# Reading a minibinder interface, one mutation at a time

The surface this binder covers is a patchwork of helices, strand edges and loops, where aromatic and small nonpolar side chains sit beside exposed backbone and a few charges. It belongs to a polymerase nucleotidyl transferase domain-containing protein from Chitinophagaceae.

Target sequence: MTKEQIIQQLKAIKPVLAEKYGLTELALFGSYSRNEAKPESDLDLLLDFKHSSAAALFETYDLLQQTFATVSVQVVTRKAIKPLYFQAIKDELIYA

Starting binder, a helical design of 88 residues: MSEEVRIYLRMIKLFNKIVKIFINAGDEDLIEKMREIVEEVAFGEIDFEEIIESFRELIEEVEDEEDREKLRKLLREFRELWRERERQ

Co-folded model of the target and the binder:
Amino acid sequence: MTKEQIIQQLKAIKPVLAEKYGLTELALFGSYSRNEAKPESDLDLLLDFKHSSAAALFETYDLLQQTFATVSVQVVTRKAIKPLYFQAIKDELIYA
Amino acid sequence: MSEEVRIYLRMIKLFNKIVKIFINAGDEDLIEKMREIVEEVAFGEIDFEEIIESFRELIEEVEDEEDREKLRKLLREFRELWRERERQ
């Protein structure tokens, strides 16, 4: 899967996730955003939500993993990521 | 990328893998308890030592022995990374 194909799929699914689960941000980072992905690479996604809800997070993860069935999806919330770590990835973020 | 950041990103990966196994275990009560832990990690202020202990307790409630062994190994790796990060 290419970075461009991933971004197209994220843009297509984001409105559904926003409407159903309150998703406000969906961004690609990691090896796929840097064009360094290998067959075993995880798909790294940054999420943010209008309201803090574990149920919304789990449902969002479930749909994302179903959408990207051939790769392991890894998620992190904007609120869980400490400023130092955000600075390390901010320049490679690609927002859907 | 600093070593501390690299360790943190690996911890995120392990956490995601642990949660995925709990979801696939299928027990609604177990999944609800796990959701409470995830809420604290994803949206709250975290004490990782408390999170590790909470997962340890939940692992013993998993019915399938193969899943329990897999989770124990992943949690051990998570704890080792957390301890290494504290030394950074």

All structures here are computed, as is every verdict on whether binding rises, falls or holds; none is measured. Each candidate adds a mutation to the reference, meaning the best design so far, and is compared with it. Mutations are always in the binder.

## 1. I12->K

Does I12->K leave binding better or worse than in the reference?

Prediction: Far worse.

The binder's I12, in helix 1, rests against V76 on a target strand. With lysine there, the model cannot place the binder reliably. A likely reason is that a charge is costly to bury against a valine.

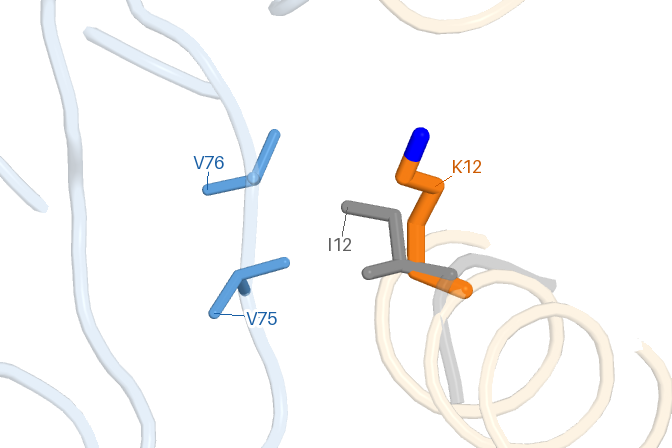
I12->K near target V75 and V76, with the old side chain gray, the new one orange and target residues blue. In every panel, a dashed line is a polar contact in that particular model; the description keeps to bonds found in a majority of the models.

## 2. E4->P

Is E4->P harmful or helpful to the complex?

Prediction: Neither; roughly neutral.

Near the start of helix 1, E4 lies against the target's Y85 and hydrogen-bonds to it. Proline only grazes that ring, so the bond seems dispensable, and a helix's first turn often tolerates proline. The reference keeps E4.

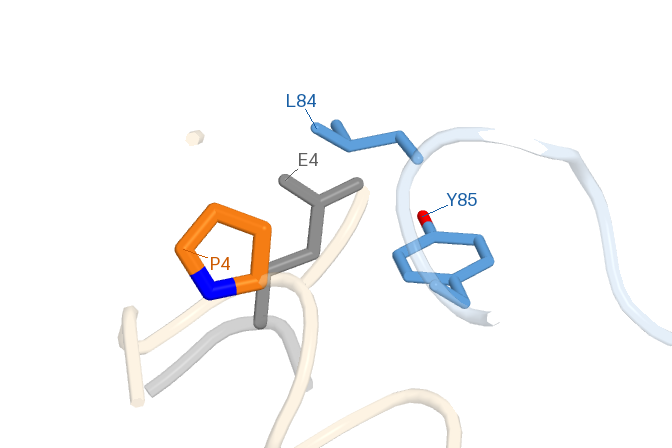
E4->P beside target L84 and Y85.

## 3. A42->G

Is binding lost with A42->G?

Prediction: Yes, it declines steeply.

The binder's A42, in helix 2, makes a backbone hydrogen bond to the target's T77. The glycine version has no trustworthy docked position. Glycine has the same backbone groups, but its flexibility may unsettle the helix that presents them.

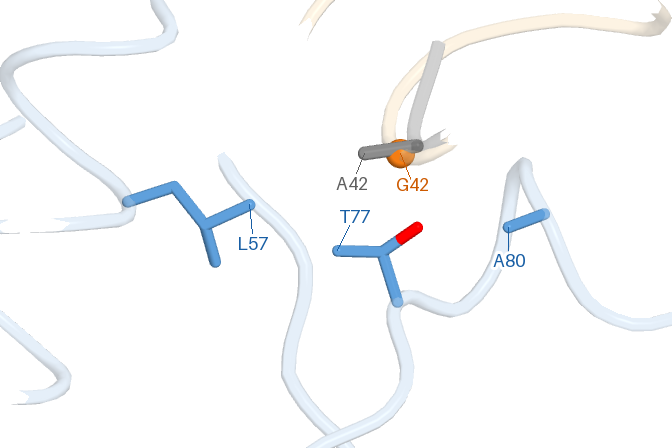
A42->G with target L57, T77 and A80.

## 4. I31->V

Would I31->V compromise the binder's hold on the target?

Prediction: Unlikely; the hold probably stays the same.

Neither side chain at this helix 2 position keeps in touch with the target. Elsewhere, the binder's K20 gains a hydrogen bond to target Y61 and its A42 settles against target T77, without evident benefit. I31 stays.

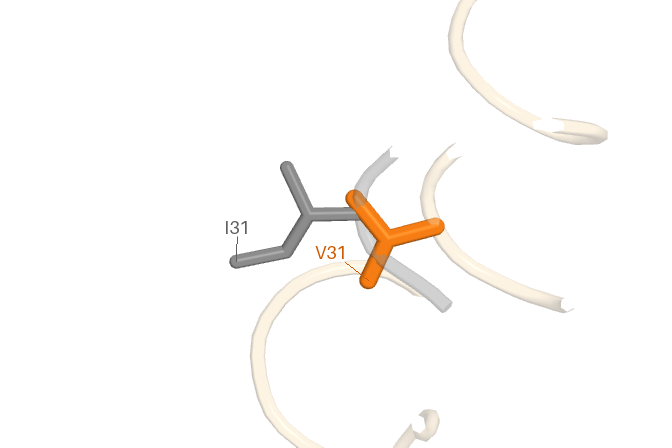
I31->V, with no target residue near enough to draw.

## 5. I12->E

Does I12->E make this a better or a worse binder?

Prediction: A much worse binder.

Glutamate replaces the isoleucine touching the target's V76, and again no dependable complex emerges. Both signs of charge fare badly, suggesting that this spot needs a nonpolar partner.

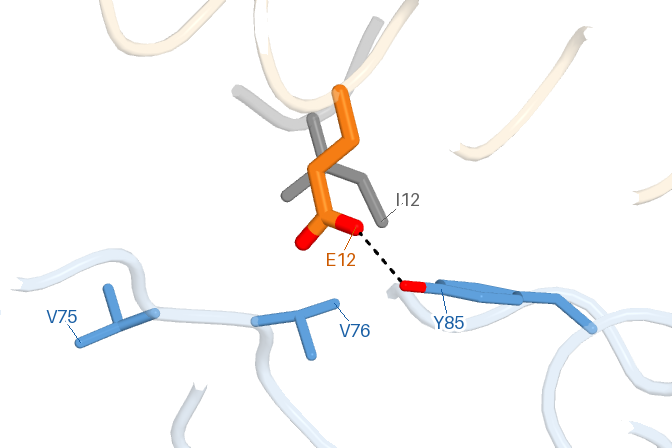
I12->E near target V75, V76 and Y85.

## 6. R85->L

Is binding better or worse with R85->L?

Prediction: Better.

The binder's R85, in helix 4, hydrogen-bonds to the target's Y85 but also sits near the target's positively charged K82. Leucine just brushes the tyrosine and removes that pairing of like charges, which may contribute to the gain.

Elsewhere, binder K20 bonds to target Y61, while binder A42 and I46 meet target T77 and A80, respectively. The K20 and A42 contacts also appeared with the neutral I31->V, so they are doubtful explanations. R85->L joins the reference.

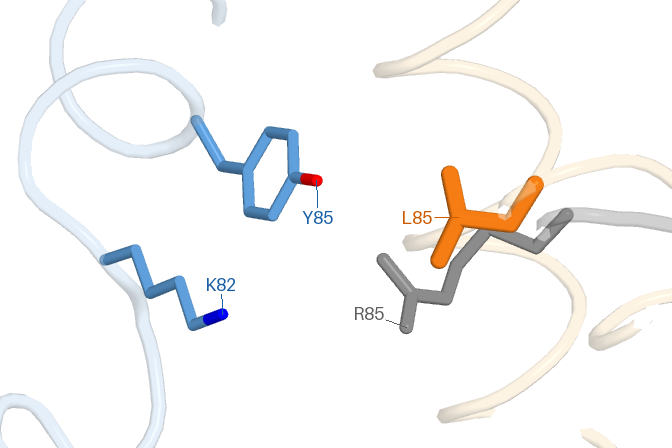
R85->L beside target K82 and Y85.

## 7. R35->F

Does R35->F harm or help the complex?

Prediction: It harms it.

R35, in helix 2, leans on the target's F58. Phenylalanine keeps that contact and reaches target A54, while the binder's E39 gains contact with target S53 and a hydrogen bond to the A54 backbone. These additions do not explain the decline. Perhaps the site suits a flexible side chain whose tip can stay in water.

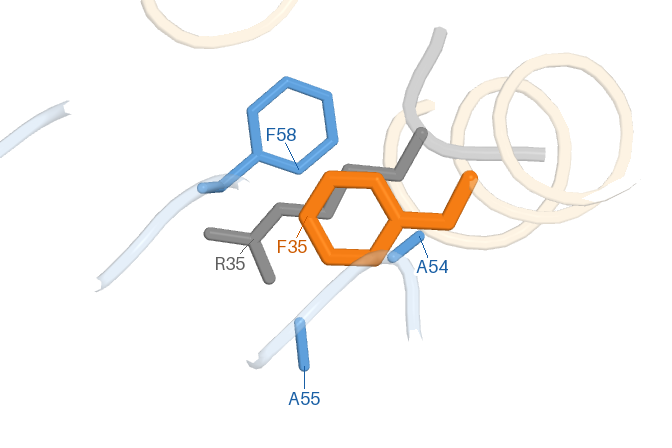
R35->F with target A54, A55 and F58.

## 8. I12->P

Does I12->P cost binding?

Prediction: Yes, heavily.

The contact with the target's V76 gives way to an uncertain binding arrangement. Proline is uncharged, but it lacks isoleucine's reach and cannot donate the backbone hydrogen bond a helix needs. This deep into helix 1, it probably distorts the binding face.

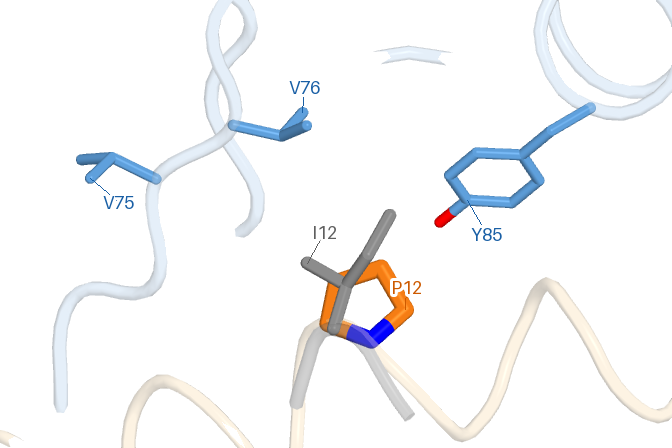
I12->P near target V75, V76 and Y85.

## 9. F43->P

Would F43->P weaken the binder's grip?

Prediction: Yes, probably severely.

From helix 2, the F43 ring nestles among the target's F49, S52, S53 and T77. Proline gives up all of these and merely skims target K79. The binder's A42 also loses its bond and packing with T77, and its K20 loses the bond to target Y61. Both the missing ring and a disturbed backbone could be responsible.

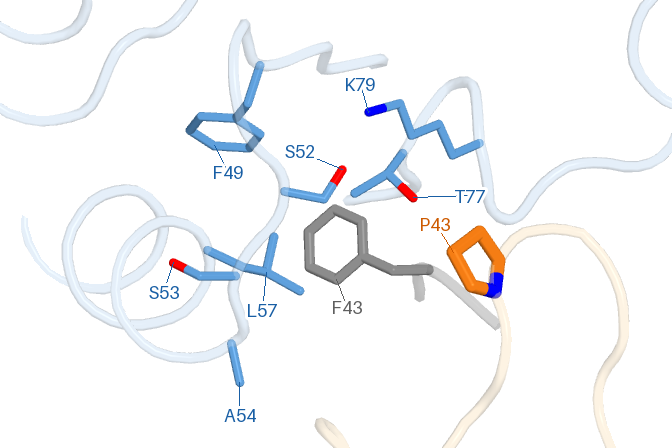
F43->P among target F49, S52, S53, A54, L57, T77 and K79.

## 10. Y8->R

Does Y8->R yield a better or a worse binder?

Prediction: A far worse binder.

Y8, in helix 1, does double duty: it hydrogen-bonds to the backbone of target A80 and lies against target Y85. Arginine makes no lasting contact, suggesting that a rigid ring with a polar tip fits better. The binder's N16 trades packing for a hydrogen bond with target Q74, and its E39 bonds to the target's A54 backbone, but these apparently cannot compensate.

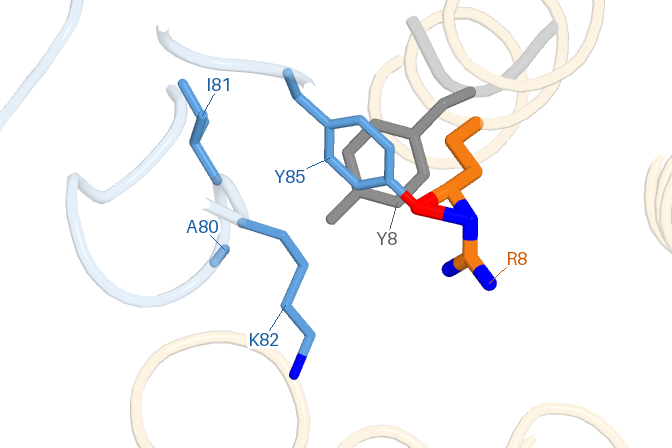
Y8->R with target A80, I81, K82 and Y85.

## 11. N16->D

Does N16->D leave binding better or worse?

Prediction: Worse.

N16, in helix 1, touches the target's Q74 and hydrogen-bonds to the backbone of its V75. Aspartate only brushes V73 through V75, although the binder's Y8 gains contact with target K82. Asparagine's amide can donate a hydrogen bond and charged aspartate cannot, which plausibly matters along a strand edge.

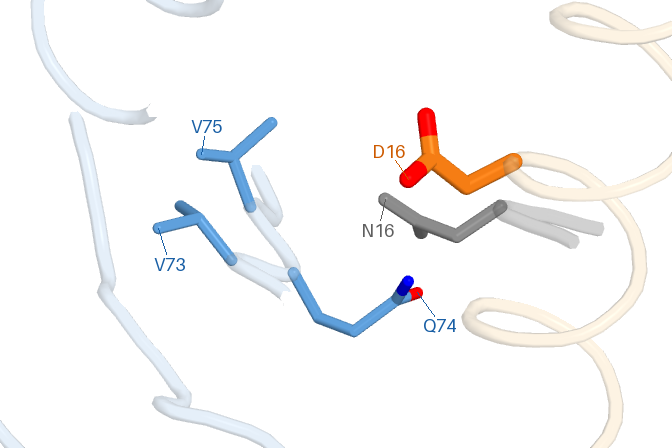
N16->D alongside target V73, Q74 and V75.

## 12. K20->R

Is K20->R harmful or helpful?

Prediction: Helpful.

K20, in helix 1, lies against the target's Y61 and hydrogen-bonds to it, to S72 and to the V73 backbone. Arginine keeps only the packing and bond with Y61, and the binder's N16 stops resting on target Q74. A shorter contact list does not explain the gain, though arginine's flat tip may suit an aromatic neighbor. K20->R is carried forward.

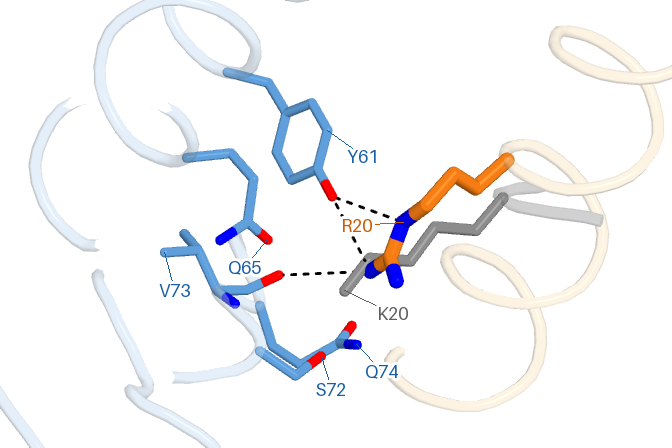
K20->R with target Y61, Q65, S72, V73 and Q74.

## 13. A42->L

Is binding lost with A42->L?

Prediction: Yes, it drops sharply.

Leucine still touches the target's T77 and reaches its L57, but alanine's backbone hydrogen bond to T77 disappears. Next door, the binder's F43 loses contact with target F49, S53 and T77. The extra bulk probably props helix 2 away from the surface. Taken with the glycine result, this points to a need for something small that also favors a helix.

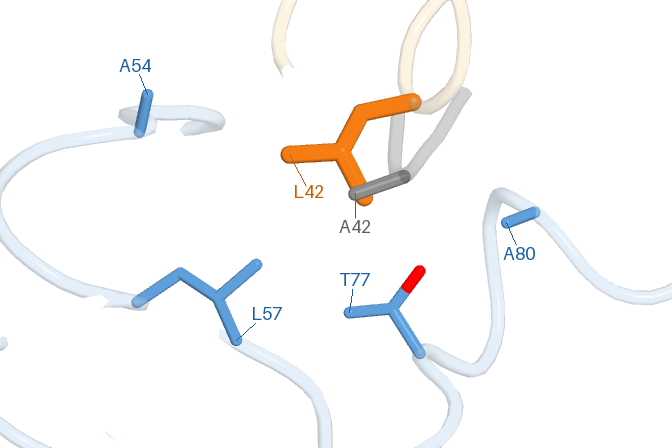
A42->L with target A54, L57, T77 and A80.

## 14. I12->K

Would I12->K compromise the hold now that the reference carries R85->L + K20->R?

Prediction: Yes, very substantially.

As before, putting lysine in place of the isoleucine against target V76 leaves the binder without a credible docking position. Gains elsewhere do not seem to offset a charge here.

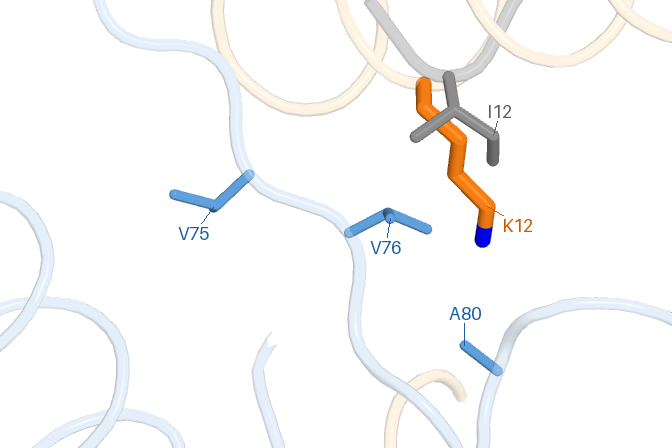
I12->K near target V75, V76 and A80.

## 15. E86->K

Does E86->K turn this into a better or a worse binder?

Prediction: A better binder.

Neither glutamate nor lysine at this helix 4 position touches the target consistently, so contacts offer no explanation. The charge reversal might act through longer-range electrostatics or the binder's own helix. E86->K enters the reference.

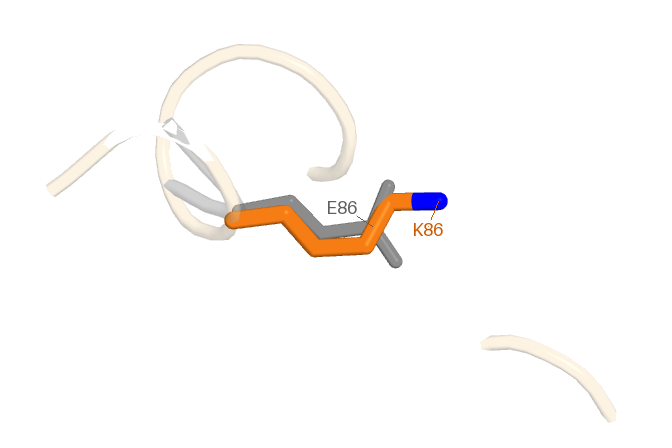
E86->K, with no target residue within drawing range.

## 16. V19->I

Is binding better or worse with V19->I?

Prediction: Much worse.

Both side chains reach from helix 1 to the target's F58, but the surroundings shift. The binder's N16, M34 and F43 gain contact with target Q74, F58 and L57, respectively. Meanwhile, binder R35 leaves target A54, E39 loses its bond to the A54 backbone, and A42 stops packing against target T77. One added carbon may be enough to reseat helix 2.

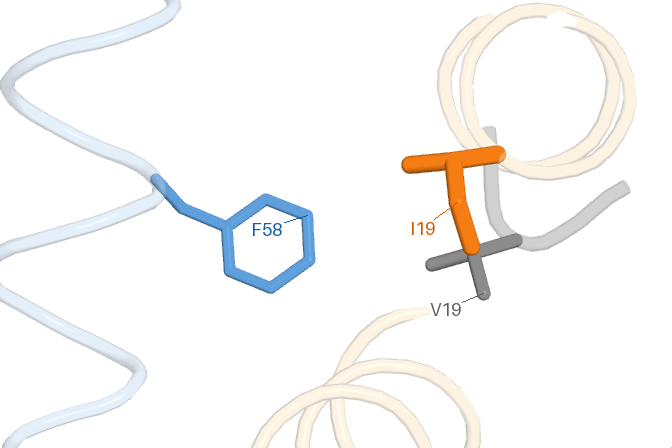
V19->I beside target F58.

## 17. L85->N

Does L85->N harm or help the complex?

Prediction: It harms it greatly.

In helix 4, asparagine grazes the target's Y85 much as leucine does, so contacts do not account for the drop. Both are uncharged, so shedding arginine's charge is probably not the whole story of R85->L. Leucine's nonpolar character or stronger helix preference may also matter.

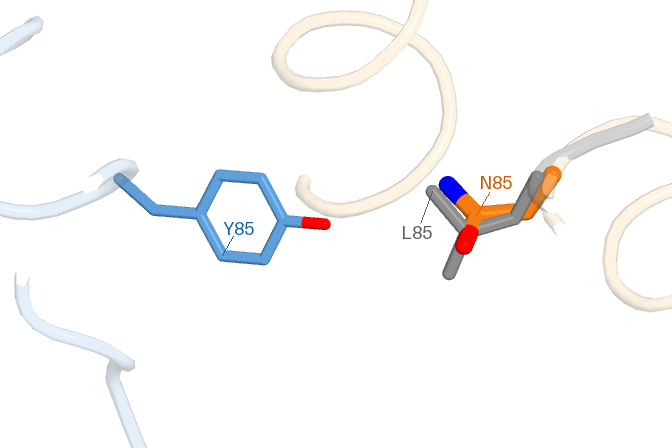
L85->N beside target Y85.

## What this target wants

The best design carries R85->L + K20->R + E86->K, and is predicted to bind far better than the start, with a confidently modelled interface.

Final sequence: MSEEVRIYLRMIKLFNKIVRIFINAGDEDLIEKMREIVEEVAFGEIDFEEIIESFRELIEEVEDEEDREKLRKLLREFRELWRELKRQ

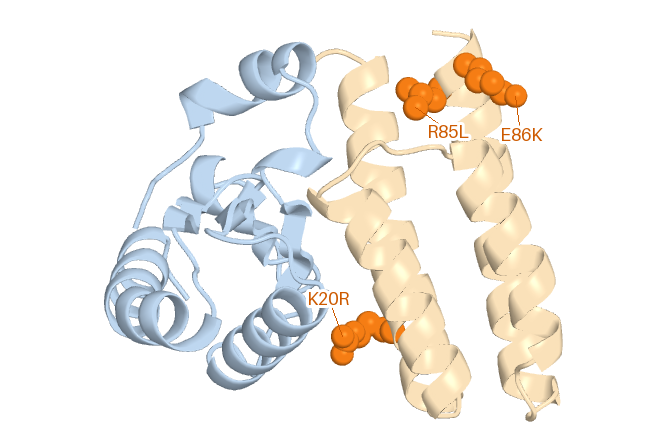
The final complex, with the target pale blue, the binder pale orange and side chains that differ from the start as orange spheres.

On binder helix 1, the predictions favor tyrosine at 8 for target A80 and Y85, nonpolar isoleucine at 12 for V76, and a neutral amide at 16 for the V75 backbone. They prefer compact valine at 19 against target F58 and arginine at 20 against Y61. The binder's K13 forms modelled salt bridges with target D42 and D44, but was never varied.

On helix 2, they favor arginine over phenylalanine at 35, alanine at 42 beside target T77, and an aromatic ring at 43 near target F49, though only proline was tried in its place. On helix 4, leucine at 85 and lysine at 86 are preferred despite little or no direct contact.

The predictions argue against charge at binder position 12, arginine at 8, aspartate at 16, extra bulk at 19 or 42, glycine at 42, proline at 12 or 43, and asparagine at 85. Positions 4 and 31 tolerate the mutations tried. Throughout, preserving the close fit of helices 1 and 2 appears to matter more than adding contacts.